Our target is a metal-binding protein of the TIGR03086 family, from Actinomycetes. The site is a largely helical surface bordered by strands and loops, where hydrophobic patches sit beside charged side chains.

Here is the target: MSHVGLLERAITYTLGCLQAVTPDALSRPTPCHDWDLRTLLWHLIDSLTALREAAEDGHVSLDGDPVDPDDPITAARDRARDLLGAWTAQDGRPEVSVGGCPVTTEIVARAGALEVAVHGWDIARACDVPRPIPPALADELYPSALLLVSDADRPSRFAEALPPATPADRLLAYLGRR

And here is the starting design, a 73-residue minibinder: SIIEEAREIYSEMEEIVEENGGGKISARFDIFYAVAILIRALNDDDDDDDDDEKLLEKLKELLDKFKDIYYGR

The predicted pose of the binder on its target:
Amino acid sequence: MSHVGLLERAITYTLGCLQAVTPDALSRPTPCHDWDLRTLLWHLIDSLTALREAAEDGHVSLDGDPVDPDDPITAARDRARDLLGAWTAQDGRPEVSVGGCPVTTEIVARAGALEVAVHGWDIARACDVPRPIPPALADELYPSALLLVSDADRPSRFAEALPPATPADRLLAYLGRR
Amino acid sequence: SIIEEAREIYSEMEEIVEENGGGKISARFDIFYAVAILIRALNDDDDDDDDDEKLLEKLKELLDKFKDIYYGR
């Protein structure tokens, strides 16, 4: 499956997760240590904004100020829809500049898809409305997770891996999520 | 290795956030970190130490900018 389709499917999954969010959930803890759901939504909004810059402008600035919207639920949904539109409309540029470093669009798509889908899962989990990552999507994301996370990233960035039960479970289990 | 040094730089960013009362590393830094790791891991040309040095230099520049954000340098 193409890398363009990978990020598209991750955004579509996370849009579904975002529909479960209500304002009273914003103070709930999330699987991301030290983050309540409001903080996670700010992080996701920043991710979605950066990925849209890649799609529209061909570069991602690392100097931008984070946006702190009054309504992060609406902002996250709007940013996800905006990114989906921009990503599907892009004209197949082979490279994007990230922080001044030229990289393939494939690598940006892999990094973005993992970030977007896993945090979509975290959001649904925090809202107590479980939404499994579709198995085909999880299988396509798993190789990227294996490359990005090492024992040196534990426990600071990721908890210890858990035993998996299904293909979707192996991705989340590797990231220390249940 | 260069990738281990990149991980140490990211860990220093996490410490700065924690020392300043908690908060968020910008997702833009997360994206660049993931990109740097994926470039190295997906590129089978392990003999090109010059590319590794350029990635590390860029990560150190980003750490300096991150310190400016929190410490006002």

Every structure and outcome here is computed, with designs judged on their predicted interfaces rather than by measurement. The binder lays its second helix across the site, with the first and third alongside. Changes are always to the binder, and each variant is compared with the baseline, the best design so far.

We begin with R28Q. On the second helix, R28 forms salt bridges with the target's D46 and E53, rests against A50 and L62, and hydrogen-bonds to the S61 backbone. The variant ranks worse. It cannot be placed on the target with confidence, plausibly because the shorter, neutral glutamine cannot pair with that acidic patch as arginine does.

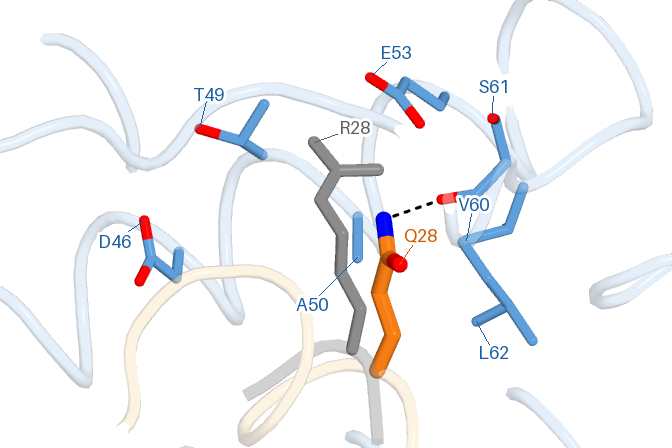
R28Q near the target's D46, E53 and L62, with the old side chain gray, the new one orange and target residues blue. These views use one predicted model apiece and draw its polar contacts as dashes; the text follows the consensus of the predictions, so the two can differ.

Next comes I25R/A27V. Loop residue I25 grazes the target's H43, while A27, on the second helix, nestles against H43, D46 and S47. The result is a predicted loss. No reliable binding pose emerges, and we cannot tell which change is responsible.

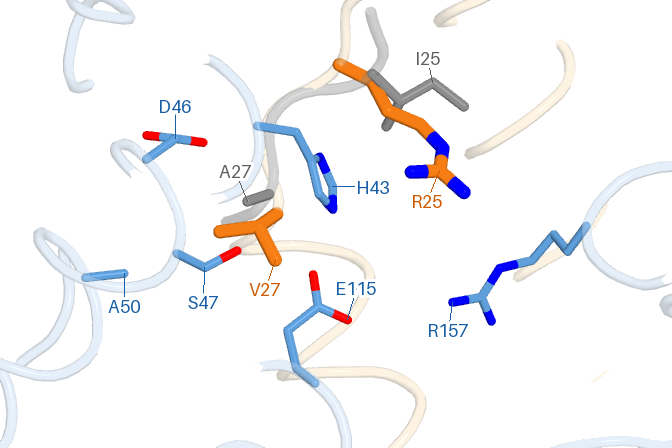
I25R/A27V by the target's H43, D46 and S47.

I31L/I39Q alters two second-helix isoleucines: I31 touches the target's L51, and I39 touches V103 and I107. This variant ranks better and becomes the baseline. Both new residues preserve those contacts, and Q39 adds a hydrogen bond to the T104 backbone. An amide may suit this border between greasy side chains and exposed backbone, though the leucine could matter too.

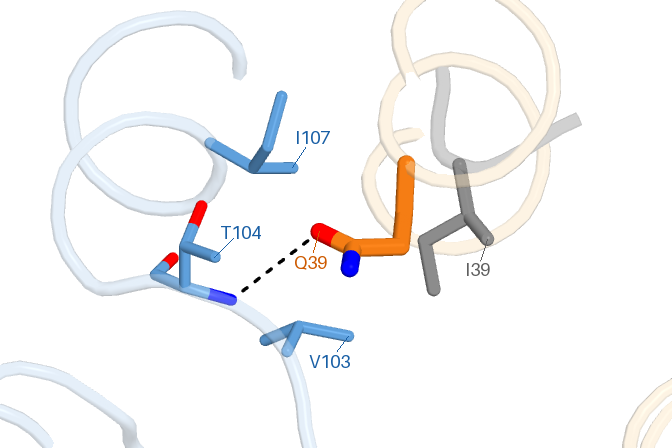
I39Q with the target's V103, T104 and I107.

Now take A34V/Q39Y. A34, mid-helix, lies against the target's L148, and Q39 makes the contacts we just saw. We expect a weaker binder from this pair. V34 also reaches A111, but Y39 lacks the T104 hydrogen bond, and the binder's L38 loses I107 and L148. Added bulk at either position may unsettle the helix.

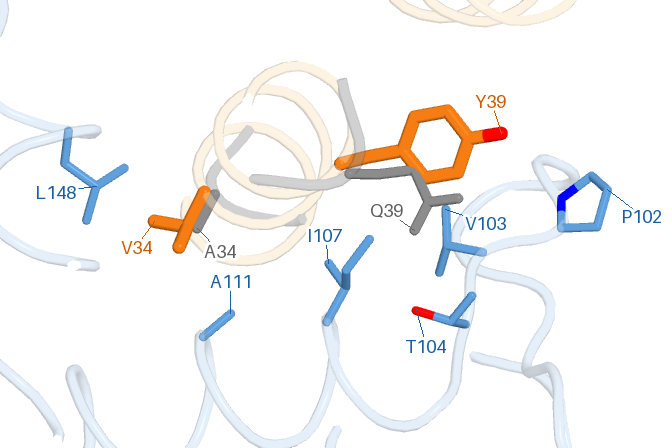
A34V/Q39Y among the target's V103, T104, I107, A111 and L148.

In E4K/D30E, first-helix E4 has no lasting target contact, and second-helix D30 sits near the target's like-charged E115. The ranking holds level, so we keep the baseline. E30 hydrogen-bonds to H43 but remains near E115, where repulsion may offset the benefit. K4 finds no partner.

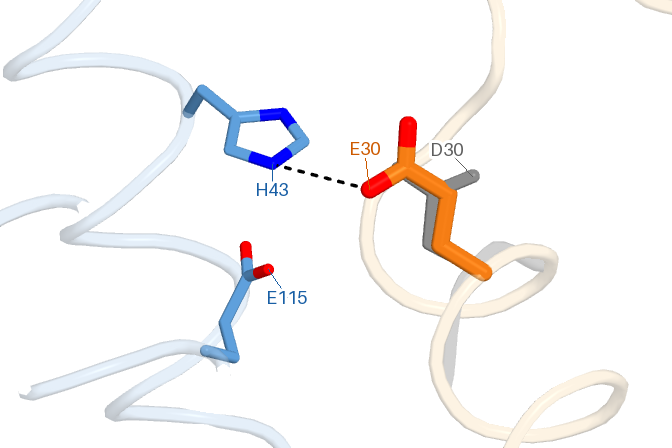
D30E beside the target's H43 and E115.

K54M/F66Y takes us to the third helix, where neither original residue steadily touches the target. Here we get a predicted gain, and both changes carry forward. M54 settles against the target's C101, while Y66 stays unengaged. A flexible, nonpolar methionine plausibly extends the hydrophobic interface, although its effect is not isolated.

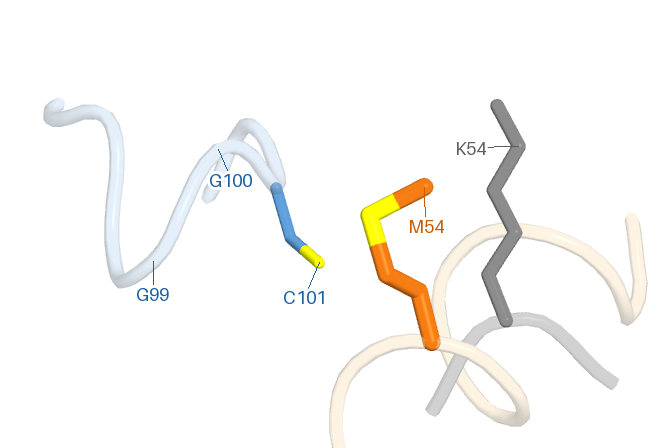
K54M near the target's G99, G100 and C101.

Then we have D30E/A34Q. In this baseline D30 hydrogen-bonds to the target's H43, near E115, and A34 touches A111 and L148. The variant ranks about the same and is set aside. E30 reproduces the aspartate's interactions and Q34 still meets L148, so little seems to change locally.

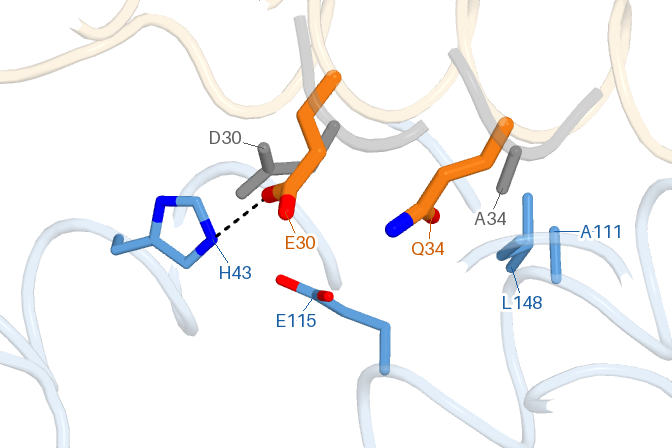
D30E/A34Q with the target's H43, A111, E115 and L148.

What about A34L alone, replacing that methyl group against the target's A111 and L148? The predicted loss is large. Leucine touches the same residues, but the binder's V35 loses V98 and its L42 loses L147. Since glutamine was tolerated, shape probably matters more than size: a branched side chain may wedge the surfaces apart where a flexible one bends away.

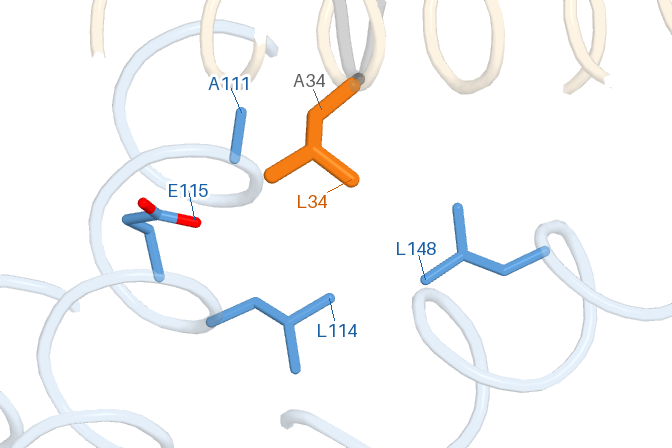
A34L near the target's A111, L114 and L148.

Along the same helix comes L31K/Y33F. L31 lightly brushes the target's A50, L51, V60, A111 and G112, while Y33 rests on L148 and hydrogen-bonds to its backbone. This one ranks far worse. K31 gains a salt bridge with E115 and contact with S47, but F33 has no hydroxyl to offer and hardly reaches L148. Burying a charge in nonpolar surroundings, losing the hydrogen bond, or both could outweigh the new ion pair.

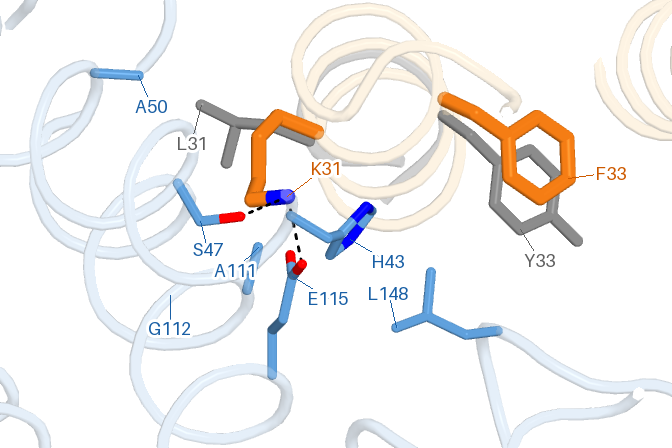
L31K/Y33F with the target's S47, A50, E115 and L148.

F29D replaces a second-helix phenylalanine that by now has no consistent target contact. It is expected to be a stronger binder, and we adopt it. D29 only skims the target's L62, so contacts do not explain the gain. Perhaps an exposed spot near the start of a helix simply suits aspartate better.

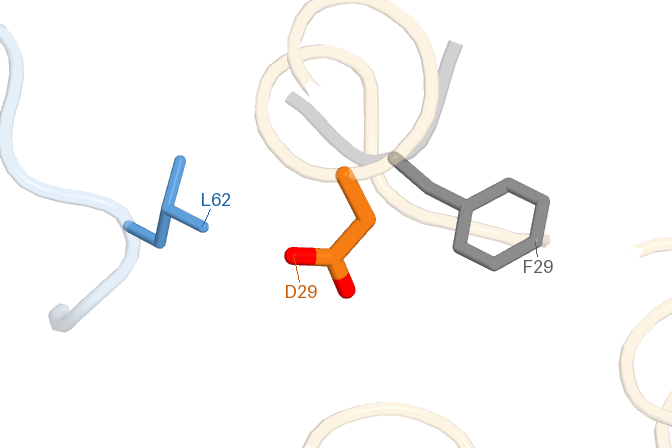
F29D beside the target's L62.

D48K reverses a charge in a binder loop, at a residue with no regular target partner. The prediction is essentially unchanged. K48 is equally unengaged, which probably explains the indifference, and D48 stays.

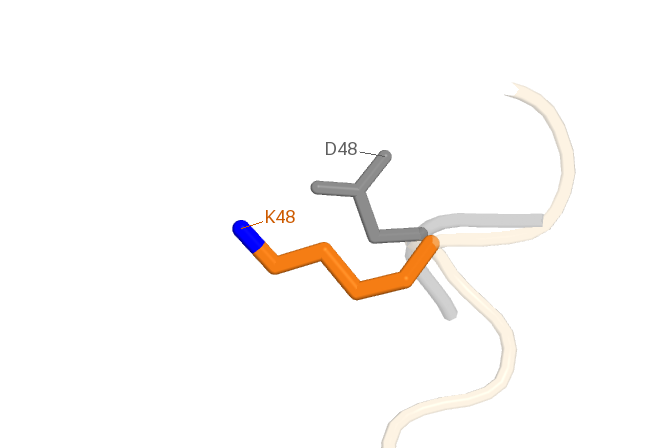
D48K, with no target residue close enough to draw.

A34Q now appears by itself, with the alanine resting on the target's L148. It ranks level with the baseline. Glutamine maintains that contact, apparently fitting without adding anything, so we keep alanine.

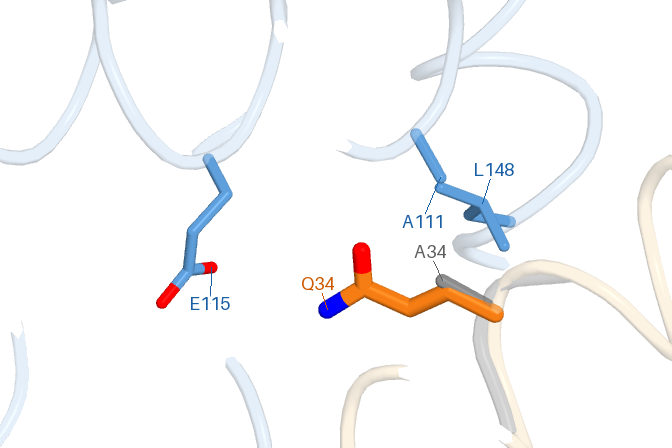
A34Q near the target's A111, E115 and L148.

Consider K24R/L38F. Loop residue K24 leans on the target's W35, and L38, on the second helix, sits among I107, R110, A111, S144, L147 and L148. There is neither a predicted gain nor a loss, and the baseline stands. Both replacements keep the same partners, suggesting that this pocket accepts an aromatic ring as well as leucine.

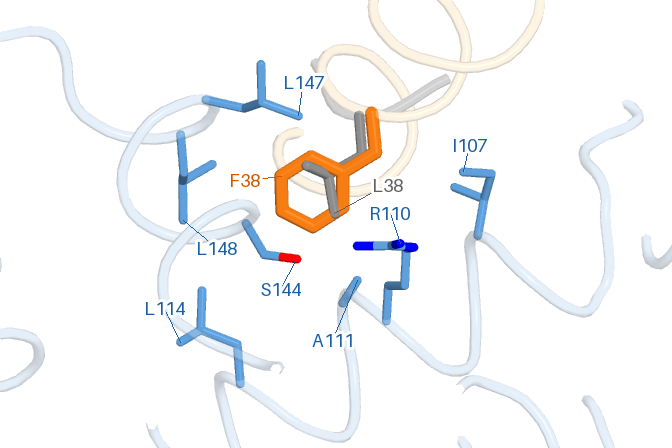
L38F among the target's I107, R110, A111, S144, L147 and L148.

With G23K/D30E, we change a loop glycine lacking steady target contact and an aspartate that now only grazes the target's H43. The variant ranks much as the baseline does and is not kept. K23 stays unengaged, and E30 again combines a hydrogen bond to H43 with a possibly offsetting approach to E115.

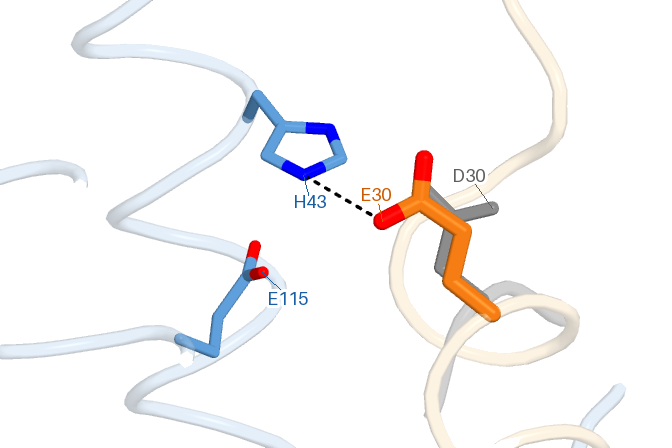
D30E between the target's H43 and E115.

A27V returns on its own, where alanine meets the target's H43, D46 and S47. The ranking is effectively unmoved, and A27 remains. Valine fits against the same residues. That points toward I25R in the earlier paired loss, although the baseline has changed since then.

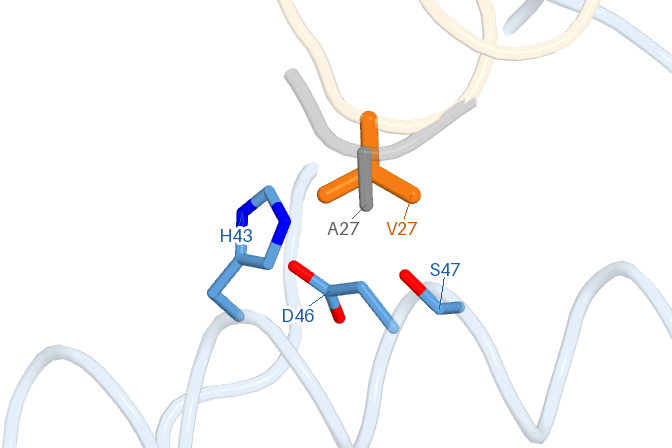
A27V against the target's H43, D46 and S47.

We also see K24R alone, at the lysine lying on the target's W35. Predicted binding stays about the same, so the lysine stays too. Arginine keeps W35 and adds a salt bridge to D68, but an ion pair from a flexible loop may be worth little in water.

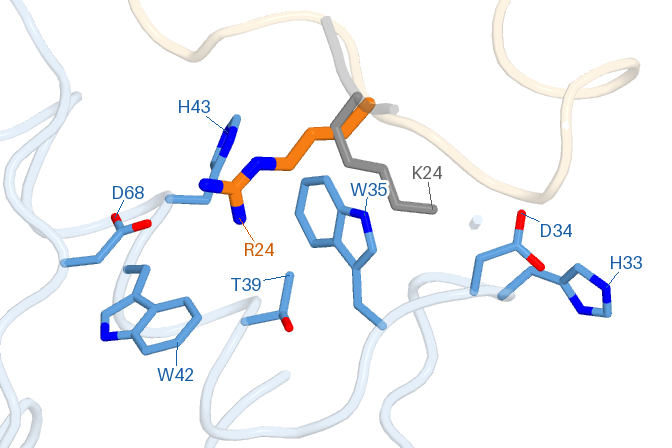
K24R near the target's W35 and D68.

In I37L/Q39H, both on the second helix, I37 touches the target's L148 and Q39 touches V103 and I107. The pair ranks on a par with the baseline and is not adopted. L37 holds L148, while H39 retains only I107, and the binder's L38 and L42 lose I107. The remaining packing apparently suffices.

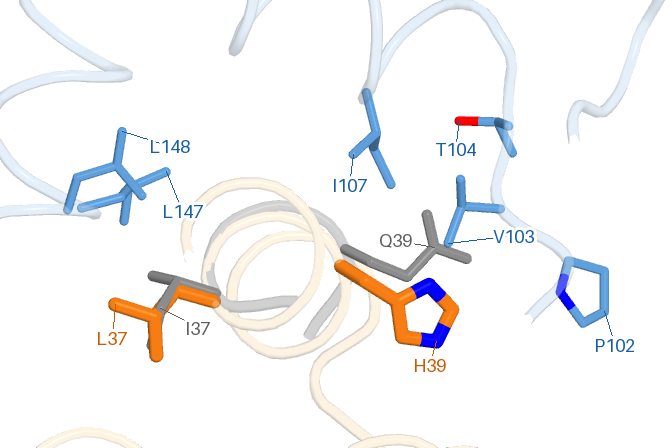
I37L/Q39H with the target's V103, I107, L147 and L148.

The best design overall therefore carries F29D/I31L/I39Q/K54M/F66Y. It ranks far better than the start, and its interface is predicted with confidence.

Its sequence is: SIIEEAREIYSEMEEIVEENGGGKISARDDLFYAVAILQRALNDDDDDDDDDEMLLEKLKELLDKYKDIYYGR

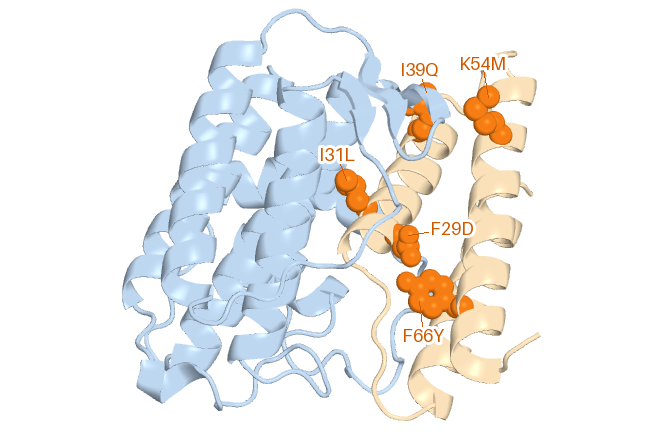
The final complex, with the target pale blue, the binder pale orange and side chains that differ from the start as orange spheres.

So what does this target want? The predictions favor a largely hydrophobic helix face: binder L31 against the target's L51, F32 and V35 toward V98, and I37, L38, A41 and L42 over the surface formed by I107, L147 and L148. They favor arginine at binder position 28, facing the acidic patch around E53, and a compact residue at 27. Position 34 takes alanine or flexible glutamine, and 38 tolerates leucine or phenylalanine. Around the edges, aspartate is preferred to phenylalanine at 29, while glutamine at 39 and methionine at 54, against the target's C101, each arrive in a favorable pair.

The predictions argue against glutamine at 28 and leucine at 34. They also warrant caution over I25R, A34V, Q39Y, L31K and Y33F, each seen only in an unfavorable pair. Extra salt bridges and peripheral charge changes bring no predicted gain in these variants, so the priority is a close-fitting hydrophobic face with its arginine anchor intact.